User: An exposed phenylalanine, next to a proline, marks this site on phosphoglycerate mutase from the Parcubacteria group.

The target is: MNKLFLITHPDVVIDPKQAIDEWVLSEKGIDRAKALMNESFWNNISVIYSSTESKAKTVAEMAAHKFGIPIFEKKCLVEIDRSSTGFMPFDEFMIVVNDFFKNPDKSCKGWETARAAMNRVSECTEQIMQKHPGENIALVGHGAAFALLLSYIKGVEPTFDLCQDGVGFVSEIDWDKREIISMWEKY

The starting minibinder is: MEEIKKILEKYIRKLPPDMYERFKKELEEMSEEDLENIRKVYEEFGNNEAVAAAIFILMHFFI

Backbone model:
């Protein structure tokens, strides 16, 4: 059995005075992460790989600690890089978001392209899974990055349609078959 | 809380119908904690509705 579990972080504290990659889980986010630790799939996980961002690390560390599962951090699992822009008003932001998906090979306002992010996360995931034949692996990360990984697995172009509705979800993949078993199960 | 919800609703109405329905559902399910966090952003940016609405969208897929 070679299954891949994609886990996105739950609710965060919005702090415009902090870099987004430094945002931490809110009280609600912590409570949801605790509830996630009651899921039975953890019993079959051999290794956890986490994004280096704090909000993902907290979830991964909780599981690693509770279940005695080895944990590794991978910078290649971070969210898409949009550090080239600050906070933008709604109309400007949505133009960039629509361009991100519509023109996945060309950067808008310096953002990492959807293609580059998809390649980064898929290559990262391929290398991880090659190290763990016949094992079940959990990745803890981010909504847009994992939506792009799901596009890769499905063989489709980047699309907003594959993004989660909110935060705090689990997707399960049969990696041997490259087949999505379930997608965006809310925890 | 009703005021910030009305502001966010006004902005998401600009989205294509599919996206509007998805974000409308998310807005209806938001906790008081989440709404308070967005209200704080609104105030910190000088009562900037457009920035607060962008943050609401951002929280769903770019964090």

How do they meet?

Reply: All structures and binding effects here are predicted, not measured. That phenylalanine, target Phe90, lies against binder Tyr11, Lys14, Leu15, Ala53 and Ile57. The binder's second helix faces target Phe160 and Asp165, and its third runs past target Ile14, Pro16 and Lys28. Its fourth helix crosses target Phe93 and leads into a short tail near target Arg82 and His9.

User: What does E44R+L58I do to the binder?

Reply: It is predicted to be harmful. Binder Leu58 rests against target Ile20, Arg82 and Phe93, whereas isoleucine reaches only Phe93. Binder Arg44 touches target Pro16 as glutamate does. Branching near the backbone may fit poorly at 58, though neither mutation is tested alone. The start remains the working design.

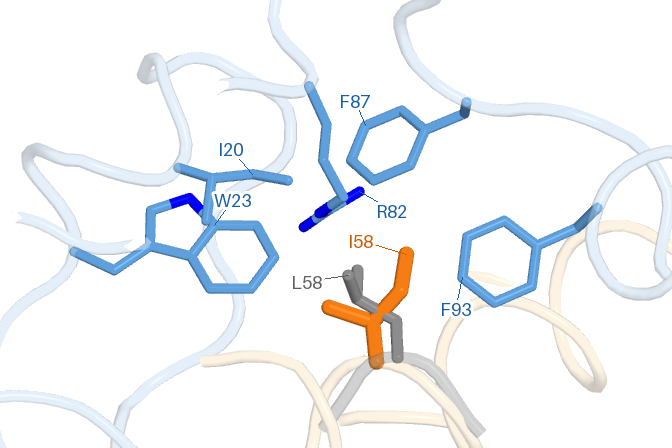
L58I beside target Ile20, Arg82 and Phe93, with the old side chain gray, the new one orange and target residues blue. In every panel, a dashed line is a polar contact in that particular model; the discussion ignores those that don't recur across predictions.

User: How about E44V+F61E?

Reply: This candidate is predicted to be very harmful. Binder Phe61 contacts target Val97, Phe160 and Cys163. Glutamate keeps only Phe160 and brings negative charge near target Asp165, probably a poor trade for a ring. Binder Val44 still meets target Pro16.

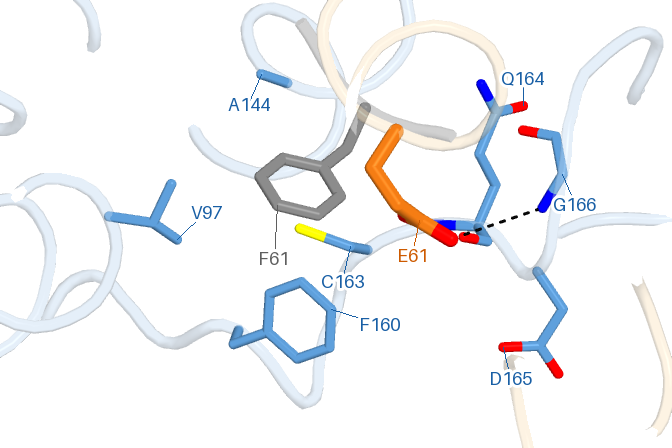
F61E among target Val97, Phe160, Cys163 and Asp165.

User: And L15Q+E26D+A53E+A54F?

Reply: Substantial harm is predicted. Binder Gln15 loses leucine's packing against target Phe90 and Met94, Glu53 leaves Phe90, and binder Asp26 sits near the similarly charged target Asp165. Binder position 54 moves from target Phe93 to Phe87 and Met88. The whole binder shifts, perhaps to accommodate that larger side chain.

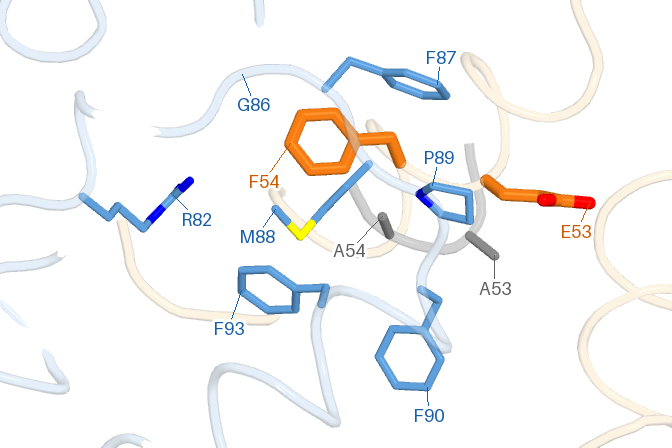
A54F and A53E near target Phe87, Met88, Phe90 and Phe93.

User: What happens with L15M+M59E?

Reply: The pair is predicted to be harmful. Binder Met15 preserves the contacts with target Phe90 and Met94. Binder Glu59 still touches target Ile14 but places an acid near target Asp11, so repulsion is a plausible cause.

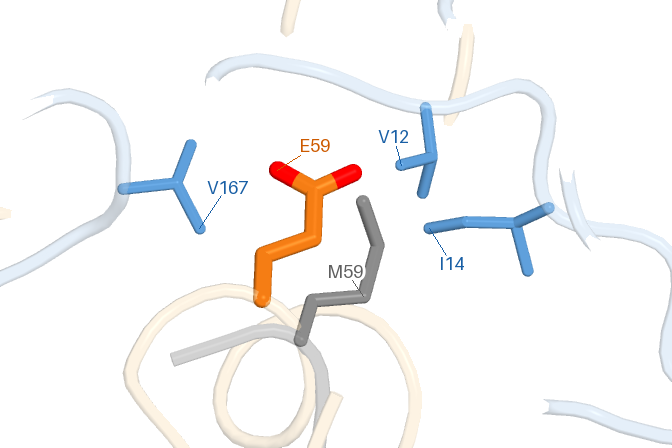
M59E beside target Val12, Ile14 and Val167.

User: What about S31D+V41A?

Reply: This is predicted to be helpful, and it becomes the working design. Binder Ser31 only grazes target Lys28, while aspartate forms a salt bridge with it. Binder Ala41 gives up target Pro16 but keeps Ile14, and binder Asn37 gains hydrogen bonds to the backbone of target Val12 and Ile14. Charge pairing, a closer fit of the helix, or both could account for the gain.

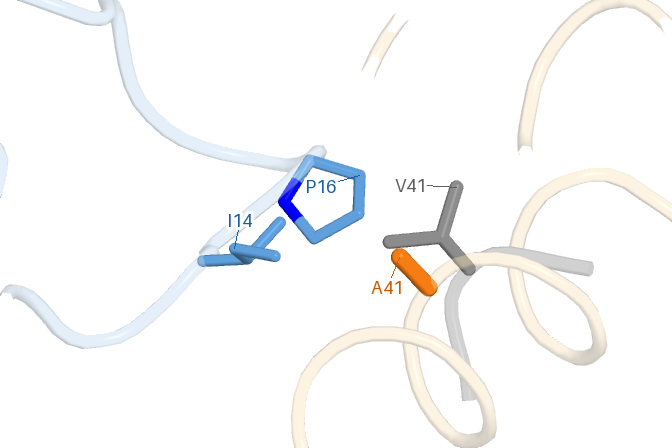
V41A beside target Ile14 and Pro16.

User: From there, how does I12V+K14D+E26V+E44D fare?

Reply: It is predicted to be harmful. Replacing binder Lys14 removes its salt bridge with target Asp91 and most of its contact with Phe90, a likely cost. Binder position 12 loses a faint touch on Phe90, while Val26 and Asp44 stay against target Asp165 and Pro16, respectively.

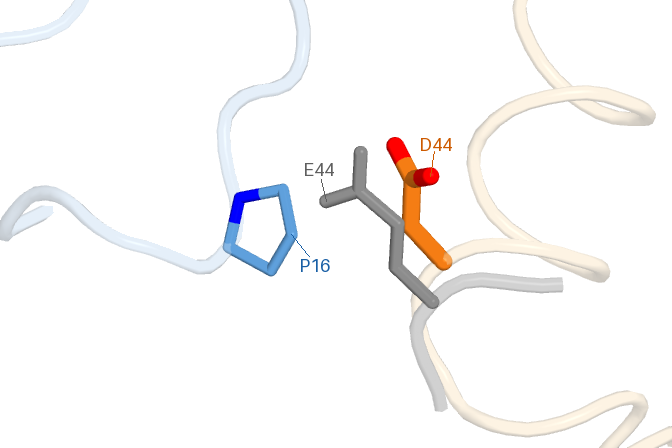
E44D next to target Pro16.

User: And L15F+D31S+A50N+I55L?

Reply: The combination is predicted to be strongly harmful. Binder Asn50 adds hydrogen bonds to the backbone of target Phe90 and Asp91, binder Leu55 adds target Pro16, and binder Phe15 keeps leucine's partners. However, restoring Ser31 removes the bridge to target Lys28. That may contribute, but the contacts do not explain so large a setback.

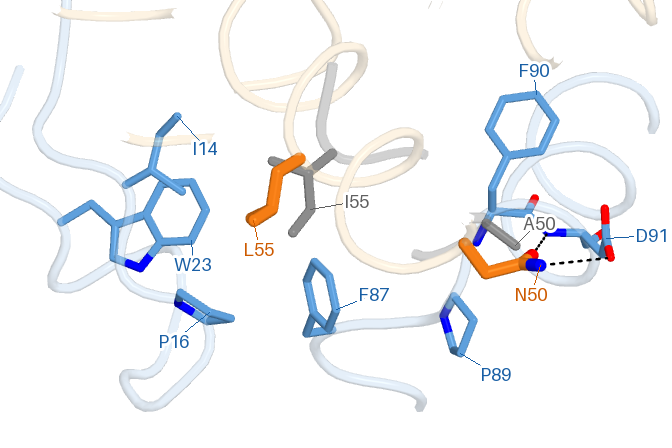
A50N and I55L near target Pro16, Phe87, Phe90 and Asp91.

User: What does Y11F+R22E+D31N+F61T do?

Reply: It is predicted to be very harmful. No reliable binding arrangement emerges, so the new contacts are unknown. The mutations remove the charges that pair with target Asp165 and Lys28, along with the ring lying against target Phe160 and Cys163. Any of these losses could matter.

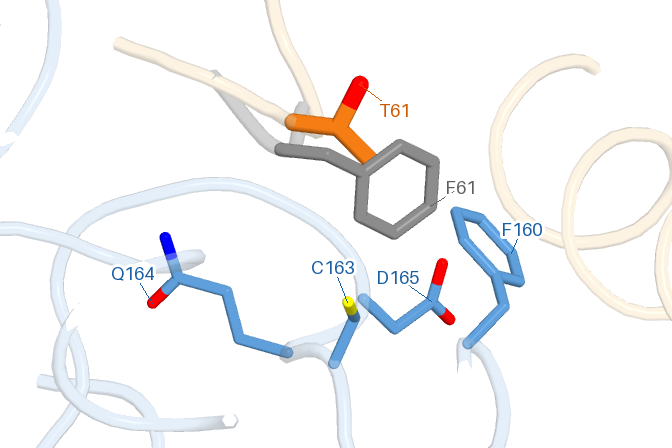
F61T with target Phe160, Cys163 and Asp165.

User: How about L15V+R22H+V51D+A53T?

Reply: The prediction is again one of severe harm. Binder Arg22 forms a salt bridge with target Asp165 and hydrogen bonds to the backbone of Phe160 and Cys163. Histidine touches Phe160 and hydrogen-bonds to Asp165, but lacks those other links. Binder Asp51 puts charge against target Phe87, while binder Val15 and Thr53 keep their positions' partners. Both the lost arginine and the acid against a ring are plausible costs.

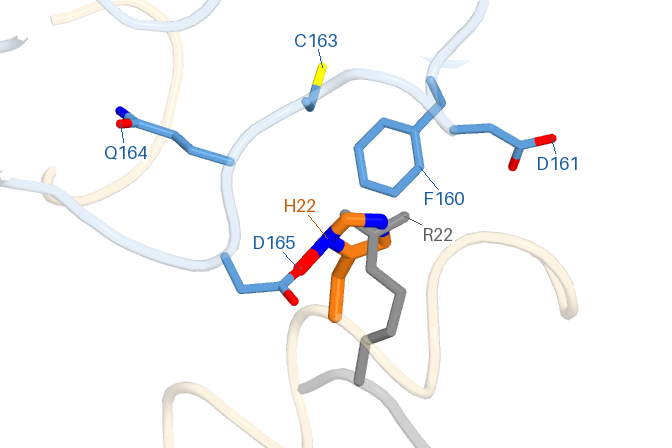
R22H near target Phe160, Cys163 and Asp165.

User: What about M19L+A52I+M59L+H60V?

Reply: These mutations are predicted to be helpful together, and all enter the working design. Where binder His60 leans on target Gly166, valine packs against Asp165 and makes a backbone hydrogen bond with Gly166. Binder Leu19 keeps target Phe160, Leu59 keeps target Ile14 but drops Val12 and Trp23, and binder Ile52 has no lasting target contact. Binder Leu58 also regains target Arg82, and binder Phe62 reaches target Phe101. The fourth helix may seat better, but no single mutation can be credited.

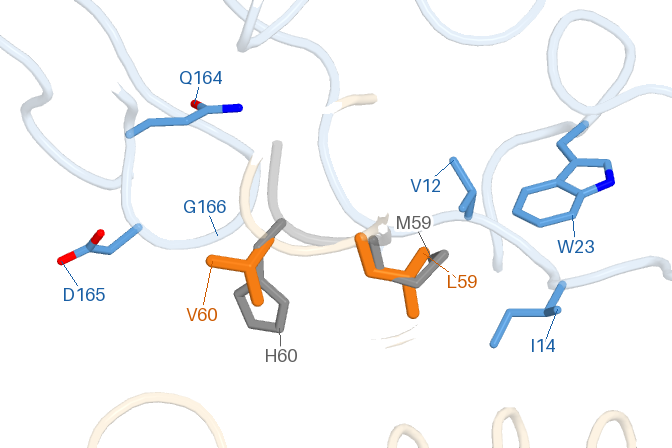
M59L and H60V near target Ile14, Trp23, Asp165 and Gly166.

User: How does D34Q+A50I compare with that?

Reply: It is predicted to be harmful. Binder Gln34 replaces a like-charge encounter with target Asp11 by a hydrogen bond, but sacrifices the salt bridge to target Lys28. Binder Ile50 gains no partners over alanine, and binder Ile55 loses target Ile14. The bridge may be worth more than the relief from repulsion.

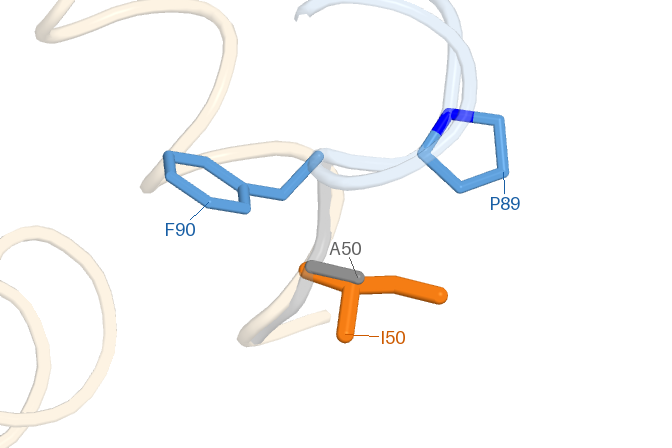
A50I beside target Pro89 and Phe90.

User: And E29P+L58K+L59F+V60R?

Reply: This candidate is predicted to be highly harmful. Binder Lys58 keeps leucine's neighbors but brings positive charge beside target Arg82. Binder Pro29 loses a salt bridge with target Lys186 and may disturb its own helix. Binder Phe59 still meets target Ile14, and binder Arg60 gains a bridge to target Asp11, apparently too little to compensate.

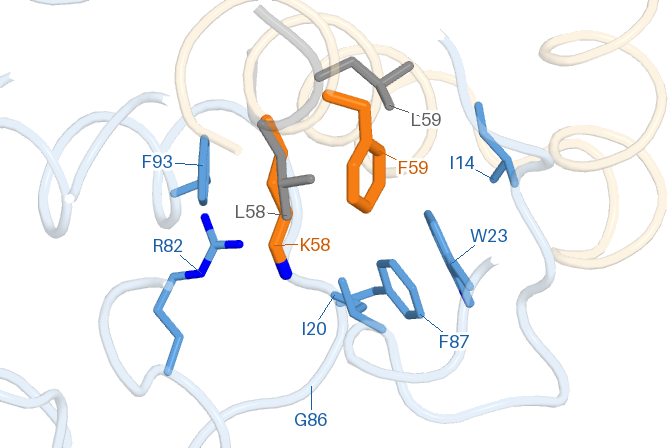
L58K and L59F among target Ile14, Ile20, Arg82 and Phe93.

User: What happens with D18K+E26R?

Reply: It is predicted to be harmless but no improvement, so it is not carried forward. The mutations remove binder acids near target Asp161 and Asp165. Yet binder Lys18 scarcely reaches Asp161, and Arg26 lies near target Lys186, possibly exchanging one repulsion for another.

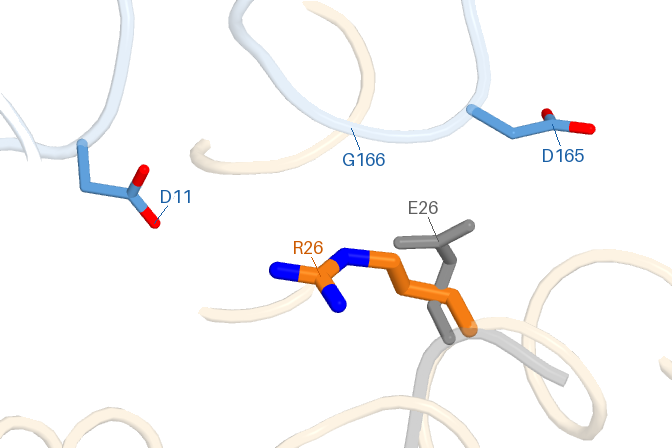
E26R with target Asp11, Asp165 and Gly166.

User: What about F61Y+F62I?

Reply: The pair is predicted to be harmful. Binder Tyr61 retains target Phe160 and Cys163. Binder Ile62 keeps target Ile80, Arg82 and Val97 but loses Phe100, Phe101 and Ala144, suggesting that the smaller side chain underfills this pocket.

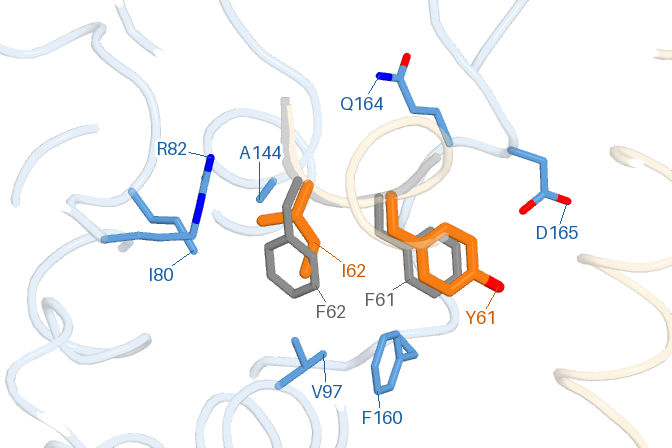
F62I and F61Y near target Ile80, Arg82, Val97 and Phe160.

User: And Y11I+L19F+F45Y+V60H?

Reply: It is predicted to be very harmful. Binder Ile11 keeps target Phe90, binder Phe19 adds target Met94, and binder Tyr45 adds a hydrogen bond to the backbone of target Pro16. Meanwhile, restoring His60 loses the packing against target Asp165 and the backbone bond to Gly166, and binder Lys14 leaves target Phe90 and Asp91. These losses may outweigh the additions.

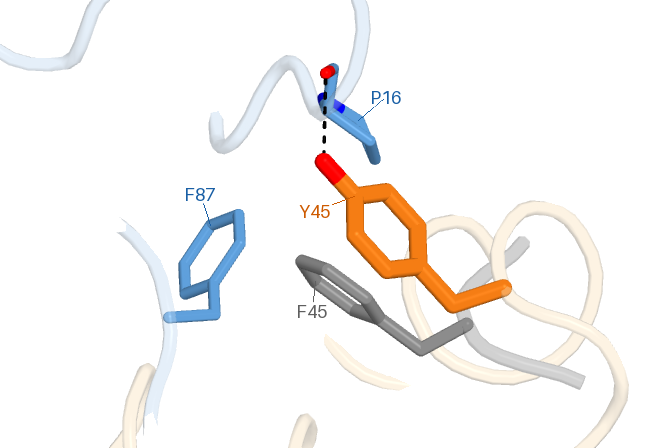
F45Y beside target Pro16 and Phe87.

User: Which design comes out best overall?

Reply: The predictions favor the start with M19L+S31D+V41A+A52I+M59L+H60V, whose interface is modelled with confidence.

Its sequence is: MEEIKKILEKYIRKLPPDLYERFKKELEEMDEEDLENIRKAYEEFGNNEAVIAAIFILLVFFI

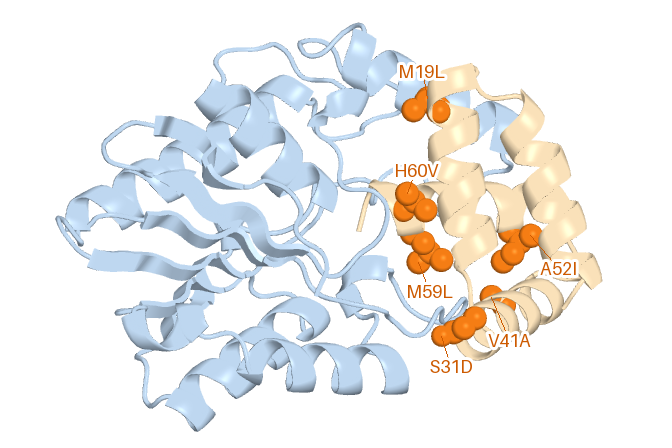
The final complex, with the target pale blue, the binder pale orange and side chains that differ from the start as orange spheres.

User: So what does this target want from a binder?

Reply: The predictions favor a hydrophobic core, though grouped mutations leave each position's role an inference. Binder Leu58 fits against target Ile20, Arg82 and Phe93, a ring at binder 61 covers target Phe160 and Cys163, and binder Phe62 reaches target Phe100 and Phe101. Nearby, they favor nonpolar binder Leu15, Ala53 and Ala54 around target Phe90 and Phe93, binder Ala41 and Leu59 against target Ile14, and binder Val60 beside target Gly166.

Around that core, they favor complementary charges: binder Lys14 with target Asp91, binder Arg22 with target Asp165, and binder Asp31 and Asp34 with target Lys28. They disfavor charge at binder 58, 59 or 61 that matches a nearby target charge, bulk at 54, a smaller side chain at 62, and giving up those salt bridges for extra contacts elsewhere.